# Mutational analysis of a minibinder against a zinc D-Ala-D-Ala carboxypeptidase

The target was the zinc D-Ala-D-Ala carboxypeptidase from Anaerofustis.

Target sequence: MAVKKYSLKKQGNLALSKNFKVKEFACKDGDTILIDSDLITYLQKIRDHFGKPVRITSGYRTVAYNAKIGGATGSYHTKGQAADSVISGVKPDDIAKYAESLGCLGIGSYNDDMFNHIDTRKIKFYWRNQSCTAVSTFGGGKTTKPTLKKGVVNVDWVKKLQTALNTKNKSGLKVDGDFGAKTDIAVKAYQKAKGLLVDGIVGNKTWAALGL

Starting binder sequence: MTLEIELDSFNASEQAQKIAELMKKKGADTLKLKTKDGIKYSILRNKEGNELLVMFRDKDGKPIPFSVPLPKQ

This is the structural model for those sequences.
């Protein structure tokens, strides 16, 4: 959503939400803090859901500090879009599952080290540290279906869509997870066949018609 | 598939594209890398192929994860 700039000295005690203040996201070096308002929205919802303090162990990192600790150029922490956090007594995979249900697209679960990374990236990347694997889900997506349209990147859900279109409307799509022109045409044909708005956008009504 | 390689040194920002291309060519989801100074990295691809995740532990054993964006194309 919106990355805003803050001063630790002038605004450290400013509330970003009910339970989060600017100073909690400060880098060890410097006065400037960048914070994406979408990150705070996720963190406050996580706080509300688990009912326990969310301790931010790493928020904004200056470019210089990020480089000092071995981080790559362009890290989401240097953009004010990421936080590493701990909720005492709550397993990181459970936090990750809930964050997924909120629509967060950048989630790392560190069950052995007992913390999570979340960020506001636009293309999904989930991982578990203990297995050193990328994962497609923490199980938090079953109750909320994404809105899909041409150009949206969501490999797993686009594959589900393509499979459903093949089953329900014999669309003959390659199940490749790419919502391109052929998938767009197939969605519109299905929408027309089911008497839906023919817009190529897979929302609640189109998902329901597909039986999902 | 996991690939394992050794390098004299590793700079994720400079080497990410070459590593991503190698992983794609070999069909590898994970690459394990050790440098001459003994640092071990685990490198993952996401399904979209637009980023790598680099994971290593610092001298104190703390996990240092970060993503490296890859150029479009």
């Amino acid at each position: 959503m919106a990355v805003k700039k803050y001063s630790l000295k002038k605004q450290g005690n400013l509330a970003l939400s009910k339970n989060f203040k600017v100073k909690e996201f400060a880098c060890k070096d410097g006065d400037t803090i960048l914070i994406d308002s979408d990150l705070i929205t996720y963190l406050q919802k996580i706080r509300d859901h688990f009912g326990k303090p969310v301790r931010i162990t790493s928020g904004y990192r200056t470019v210089a500090y990020n480089a000092k600790i071995g981080g790559a150029t362009g890290s989401y922490h240097t953009k004010g879009q990421a936080a590493d956090s701990v909720i005492s007594g709550v397993k990181p995979d459970d936090i990750a599952k809930y964050a997924e249900s909120l629509g967060c697209l950048g989630i790392g679960s560190y069950n052995d080290d007992m913390f999570n990374h979340i960020d506001t990236r636009k293309i999904k990347f989930y991982w578990r540290n203990q297995s050193c694997t990328a994962v497609s889900t923490f199980g938090g997506g079953k109750t909320t279906k994404p809105t899909l349209k041409k150009g949206v990147v969501n490999v797993d859900w686009v594959k589900k869509l393509q499979t459903a279109l093949n089953t329900k409307n014999k669309s003959g799509l390659k199940v490749d997870g790419d919502f391109g022109a052929k998938t767009d045409i197939a969605v519109k044909a299905y929408q027309k066949a089911k008497g839906l708005l023919v817009d190529g956008i897979v929302g609640n009504k189109t998902w329901a018609a597909l039986g999902l | 598939m996991t690939l394992e390689i050794e390098l004299d040194s590793f700079n994720a920002s400079e080497q990410a594209q070459k590593i991503a291309e190698l992983m794609k060519k070999k069909g590898a989801d994970t690459l394990k890398l050790k440098t001459k100074d003994g640092i071990k990295y685990s490198i993952l691809r996401n399904k979209e192929g637009n980023e790598l995740l680099v994971m290593f532990r610092d001298k104190d054993g703390k996990p240092i994860p970060f993503s490296v964006p890859l150029p479009k194309q």

All structures and outcomes below were predicted computationally, and none was tested experimentally.

## Binder strands 4 and 5

In round 1, the binder mutation L52->M in strand 4 lowered predicted affinity. L52 had only grazed target F125, and the variant could not be placed reliably on the target, so the contacts did not explain the loss. The starting design remained the parent.

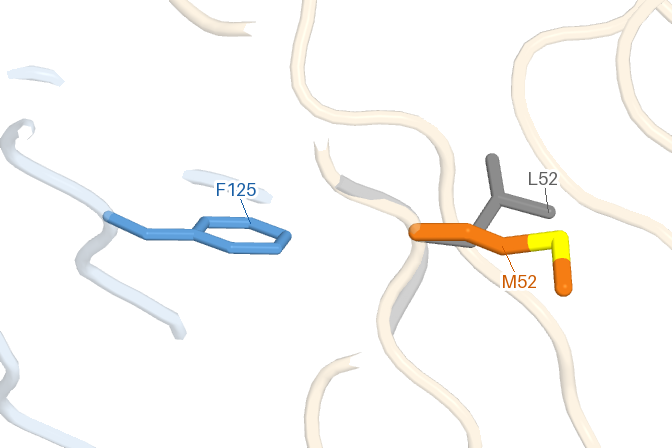
L52->M beside target F125, with the old side chain in gray, the new one in orange and the target in blue. Dashes in these pictures mark polar contacts in a single prediction; the discussion ignores those that don't recur across predictions.

Round 2 introduced F66->G in strand 5, and predicted affinity increased. The phenylalanine had rested against target G71 and A72, whereas glycine made little contact. Its binder neighbor S67 gained a backbone hydrogen bond with target G74, suggesting that removing the ring let the strand settle closer. Binder S13 also bonded to target T73 and binder L44 reached target W127, although binder R57 lost its hydrogen bond to target N129. This variant became the parent.

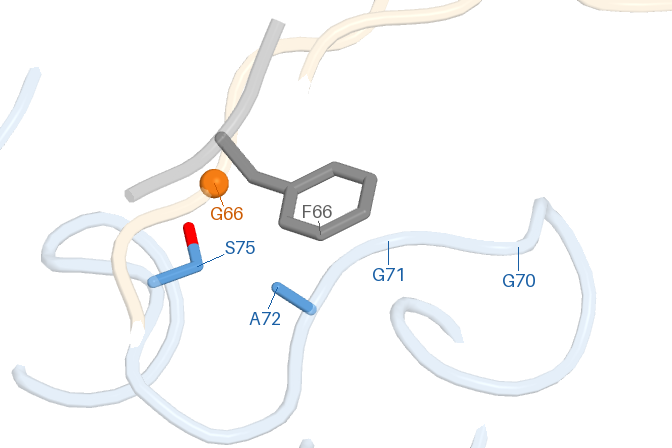
F66->G with target G70, G71, A72 and S75.

S67->E, one position along the strand, was inferior by the score in round 3 and was dropped. Serine had paired its backbone with target G74 and S75 and hydrogen-bonded to target R121. Glutamate lay against target S75 and Y76 and bonded to the Y76 backbone, which apparently did not make up for those bonds in this parent.

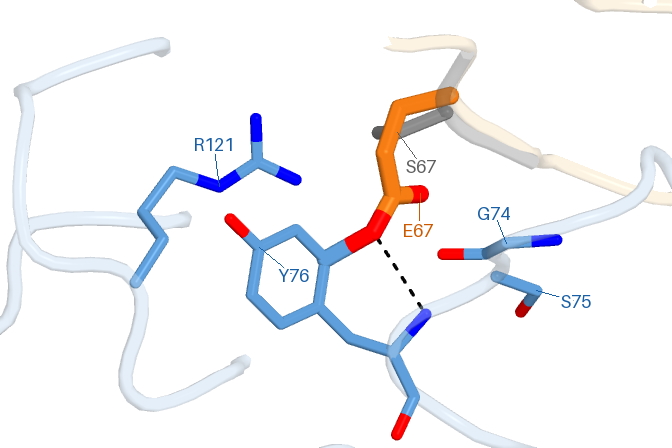
S67->E with target G74, S75, Y76 and R121.

Round 4 combined G66->M with S67->E, and predicted affinity was much lower. No dependable binding arrangement emerged, so the parent was kept. Two long side chains may have disrupted the close backbone approach to target G74 and S75.

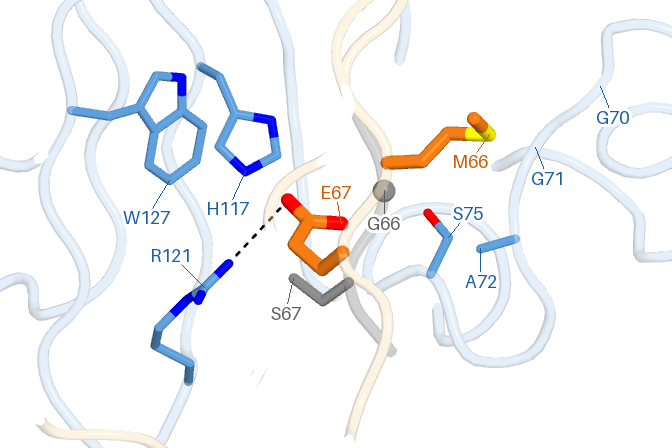
G66->M and S67->E with target residues including G71, A72, S75 and R121.

## The surface around target F125, W127 and Y110

In round 5, L44->G in strand 3 and L53->F in strand 4 were together predicted to diminish binding sharply. Both leucines had covered target F125 and W127, with L44 extending to target C132 and T133. The variant had no reliable placement and was discarded. Glycine could have left a cavity and phenylalanine could have crowded the aromatic patch, but the effects were not separated.

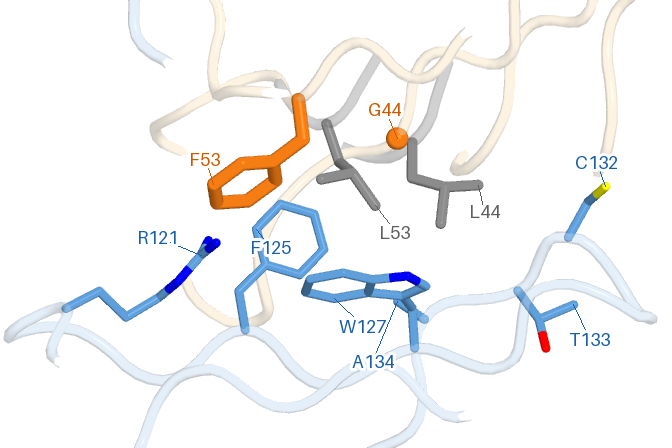
L44->G and L53->F laid onto the parent's pose, with target residues including F125, W127 and C132.

Round 6 tested P65->H in strand 5, and predicted affinity was much higher. Proline had only brushed the target. Histidine hydrogen-bonded to target Y110 and H117 and lay against target H117 and W127, so a ring with polar nitrogens appeared well suited to this aromatic but partly polar site. Binder N46 also gained a bond to the backbone of target K124, and binder R57 recovered its bond to target N129. The mutation was carried forward.

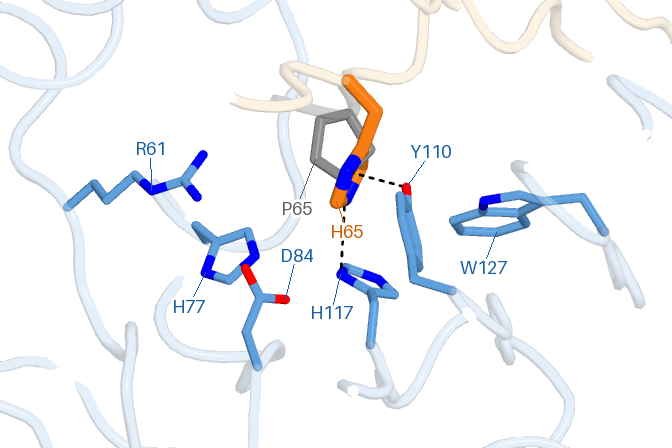
P65->H with target residues including Y110, H117 and W127.

With L44->M in round 7, predicted affinity decreased steeply, and leucine was retained. Methionine still touched target F125, W127 and C132, exchanging T133 for A134. Some contacts formed elsewhere, but the hydrogen bonds just gained by binder N46 and R57 disappeared. The longer, unbranched side chain may have shifted how the sheet sat on the target.

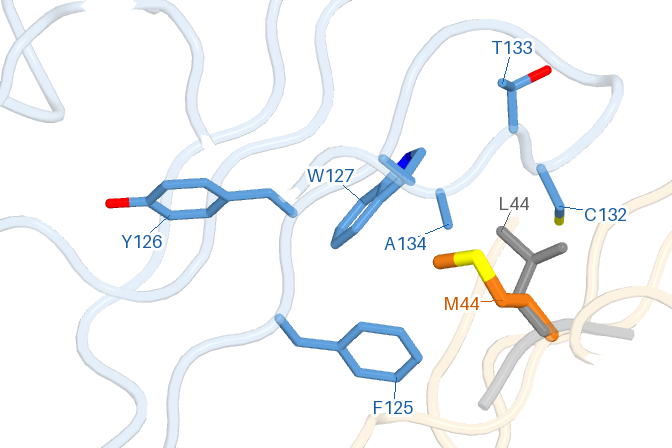
L44->M with target F125, Y126, W127, C132, T133 and A134.

## Target R121 and the glycine-rich loop

Round 8 paired S42->N in strand 3 with E51->D in strand 4. The variant was inferior by the score and was not kept. Asparagine touched target C132 as serine had. Aspartate preserved the salt bridge to target R121 but lost the hydrogen bond to target Y76, plausibly because it is one carbon shorter. Binder E48 and N50 also left target I123, although E48 gained a salt bridge to target K124. Neither mutation could be held responsible from this round alone.

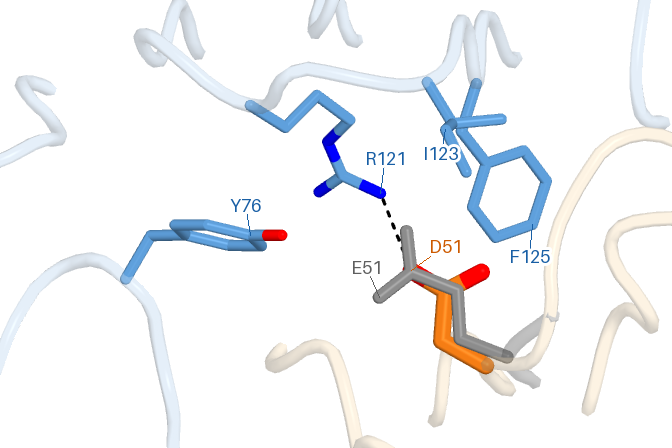
E51->D with target Y76, R121, I123 and F125.

In round 9, G66->F and S67->E were jointly predicted to boost binding. In the parent, which now carried H65, both positions had only faint contacts. The restored phenylalanine met target G71 and A72, while glutamate lay against target Y76 and formed a salt bridge with target R121. These gains apparently outweighed the nearby negative charge of target D119 and the loss of the hydrogen bond between binder H65 and target H117. Glutamate had formed no such bridge in round 3, suggesting that its value depended on its neighbors. Both mutations entered the parent, with their individual shares unknown.

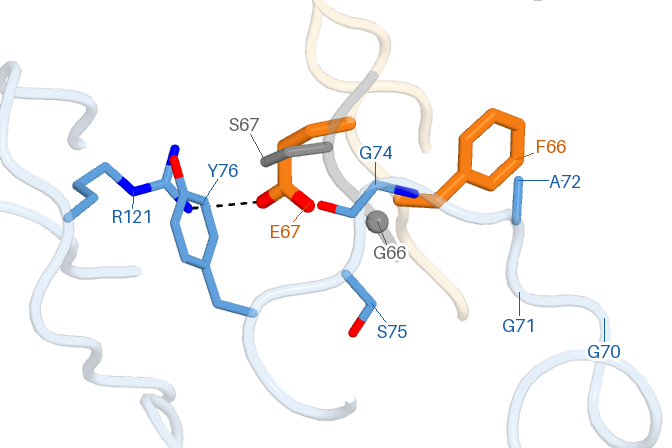
G66->F and S67->E with target residues including G71, A72, Y76 and R121.

Round 10 tried F66->M, which gave lower predicted affinity and was set aside. Methionine still touched target G71 and A72, but binder F56 lost contact with target G70, as did binder L44 with target W127. In this parent, a flat ring may have seated the binder against the glycine-rich loop better than a flexible chain.

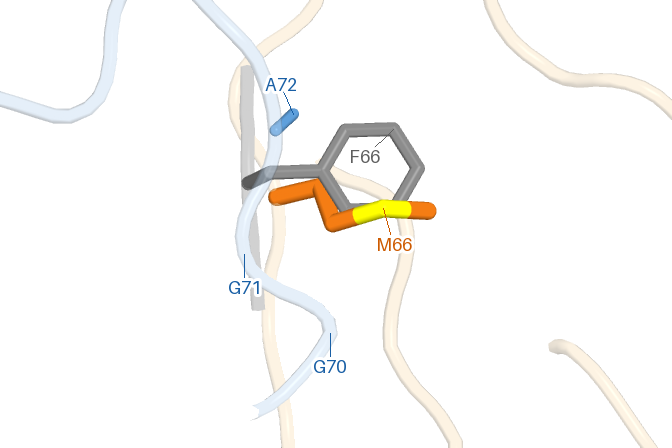
F66->M with target G70, G71 and A72.

## Binder strands 3 and 4 and their connecting loop

After L52->F in round 11, predicted affinity was far lower, and the parent was unchanged. Both side chains only skimmed target F125. Binder H65 regained its bond to target H117 and binder F56 left target G70, changes that hardly explained so large a loss. Together with round 1, this suggested that leucine might support the binder's own fold.

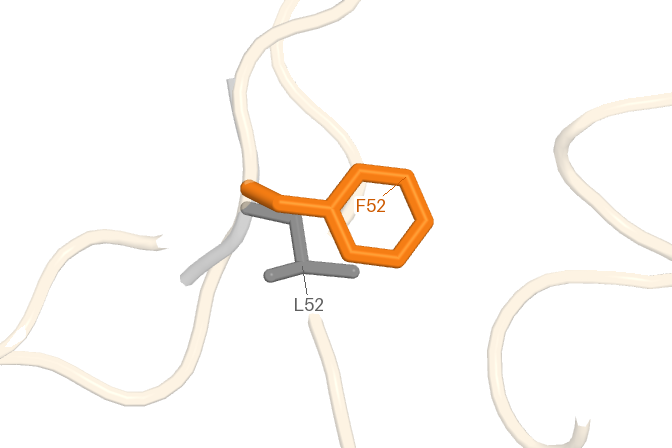
L52->F, with no target residue close enough to be drawn.

Round 12 brought L44->I in strand 3 together with R57->E in strand 4, and predicted affinity decreased. Isoleucine kept most of the leucine's packing but missed target C132. Arginine had formed a salt bridge with target D113 and a hydrogen bond with target N129, whereas glutamate made no lasting contact and might have been repelled by D113. Either mutation could have contributed, and neither was adopted.

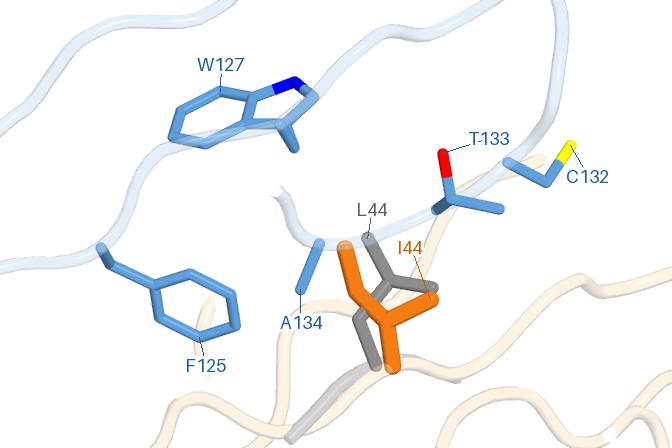
L44->I with target F125, W127, C132, T133 and A134.

The loop mutation E48->D was predicted to diminish binding in round 13 and was rejected. Glutamate had leaned on target I123, which aspartate scarcely reached. Binder N50 also lost contact with I123, and binder E51 with target F125. Because the charge was unchanged, side-chain length was the likelier cause.

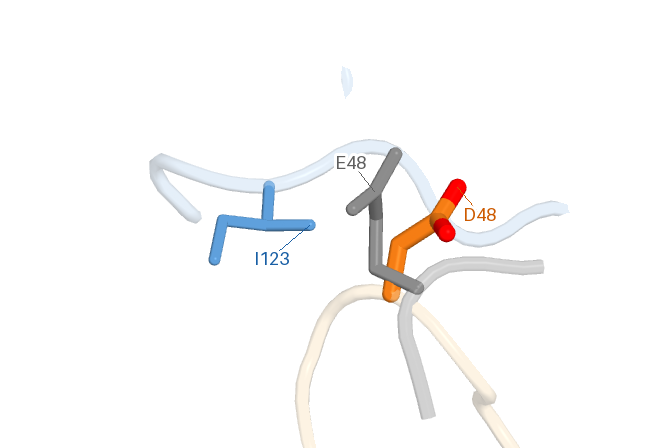
E48->D with target I123.

In round 14, R45->N in the same loop left predicted affinity about the same. Arginine had lain at the fringe of target F125 and A134, and asparagine made no persistent contact. A few contacts shifted elsewhere, but the position seemed to contribute little. The parent was retained.

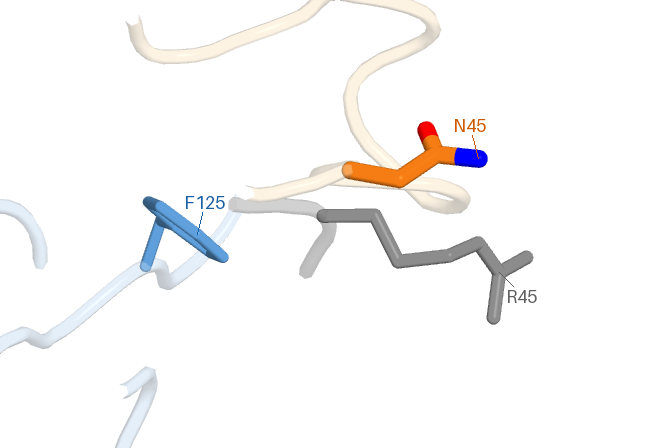
R45->N with target F125.

Round 15 tested E51->D alone, which was markedly inferior by the score and was not kept. Glutamate had joined a hydrogen bond to target Y76, a salt bridge to target R121 and packing against target F125. Aspartate kept only marginal contact with the latter two. Binder L44 also lost target F125, and binder E48 and N50 lost target I123. As in round 8, the shorter acid appeared to lack the necessary reach.

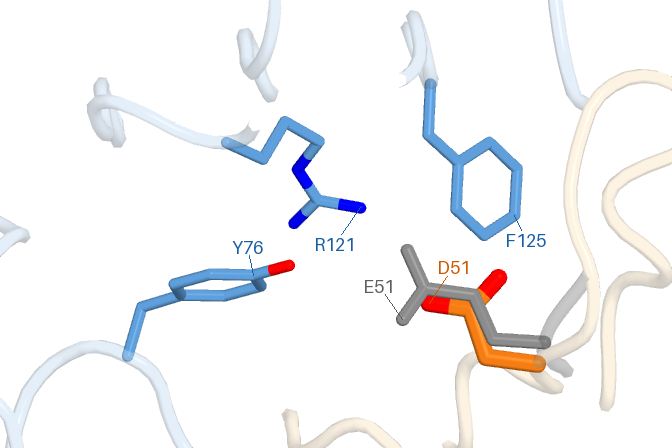
E51->D with target Y76, R121 and F125.

## The whole interface

The best design was the parent established in round 9. It differed from the start by P65->H and S67->E, position 66 having returned to phenylalanine. Its predicted affinity was much higher than that of the starting design, and its interface was modelled with confidence.

Final binder sequence: MTLEIELDSFNASEQAQKIAELMKKKGADTLKLKTKDGIKYSILRNKEGNELLVMFRDKDGKPIHFEVPLPKQ

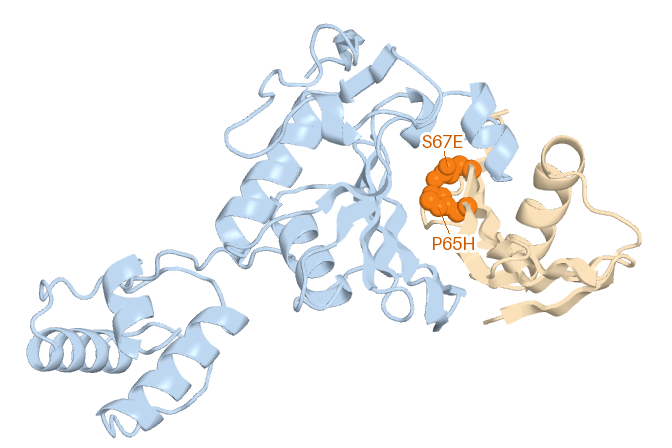
The final complex, with the target in pale blue, the binder in pale orange and the side chains changed by P65->H and S67->E as orange spheres.

The predictions favored a binder sheet with leucines at 44 and 53 covering target F125 and W127, and a polar ring, histidine, at 65 between target Y110, H117 and W127. They favored full-length glutamates at 51, reaching target Y76 and R121, and at 48, beside target I123. Binder R57 supplied a positive charge opposite target D113. With H65 present, the preferred pair at 66 and 67 was phenylalanine against the target's glycine-rich loop and glutamate toward target R121, although glycine at 66 had done better between binder P65 and S67.

The predictions disfavored shortening binder E48 or E51 to aspartate, placing methionine at 44 or 66, and replacing L52 with methionine or phenylalanine despite its minimal contact. Glycine or isoleucine at 44, phenylalanine at 53, asparagine at 42 and charge reversal at 57 also appeared in poorer designs, but were tested only in pairs.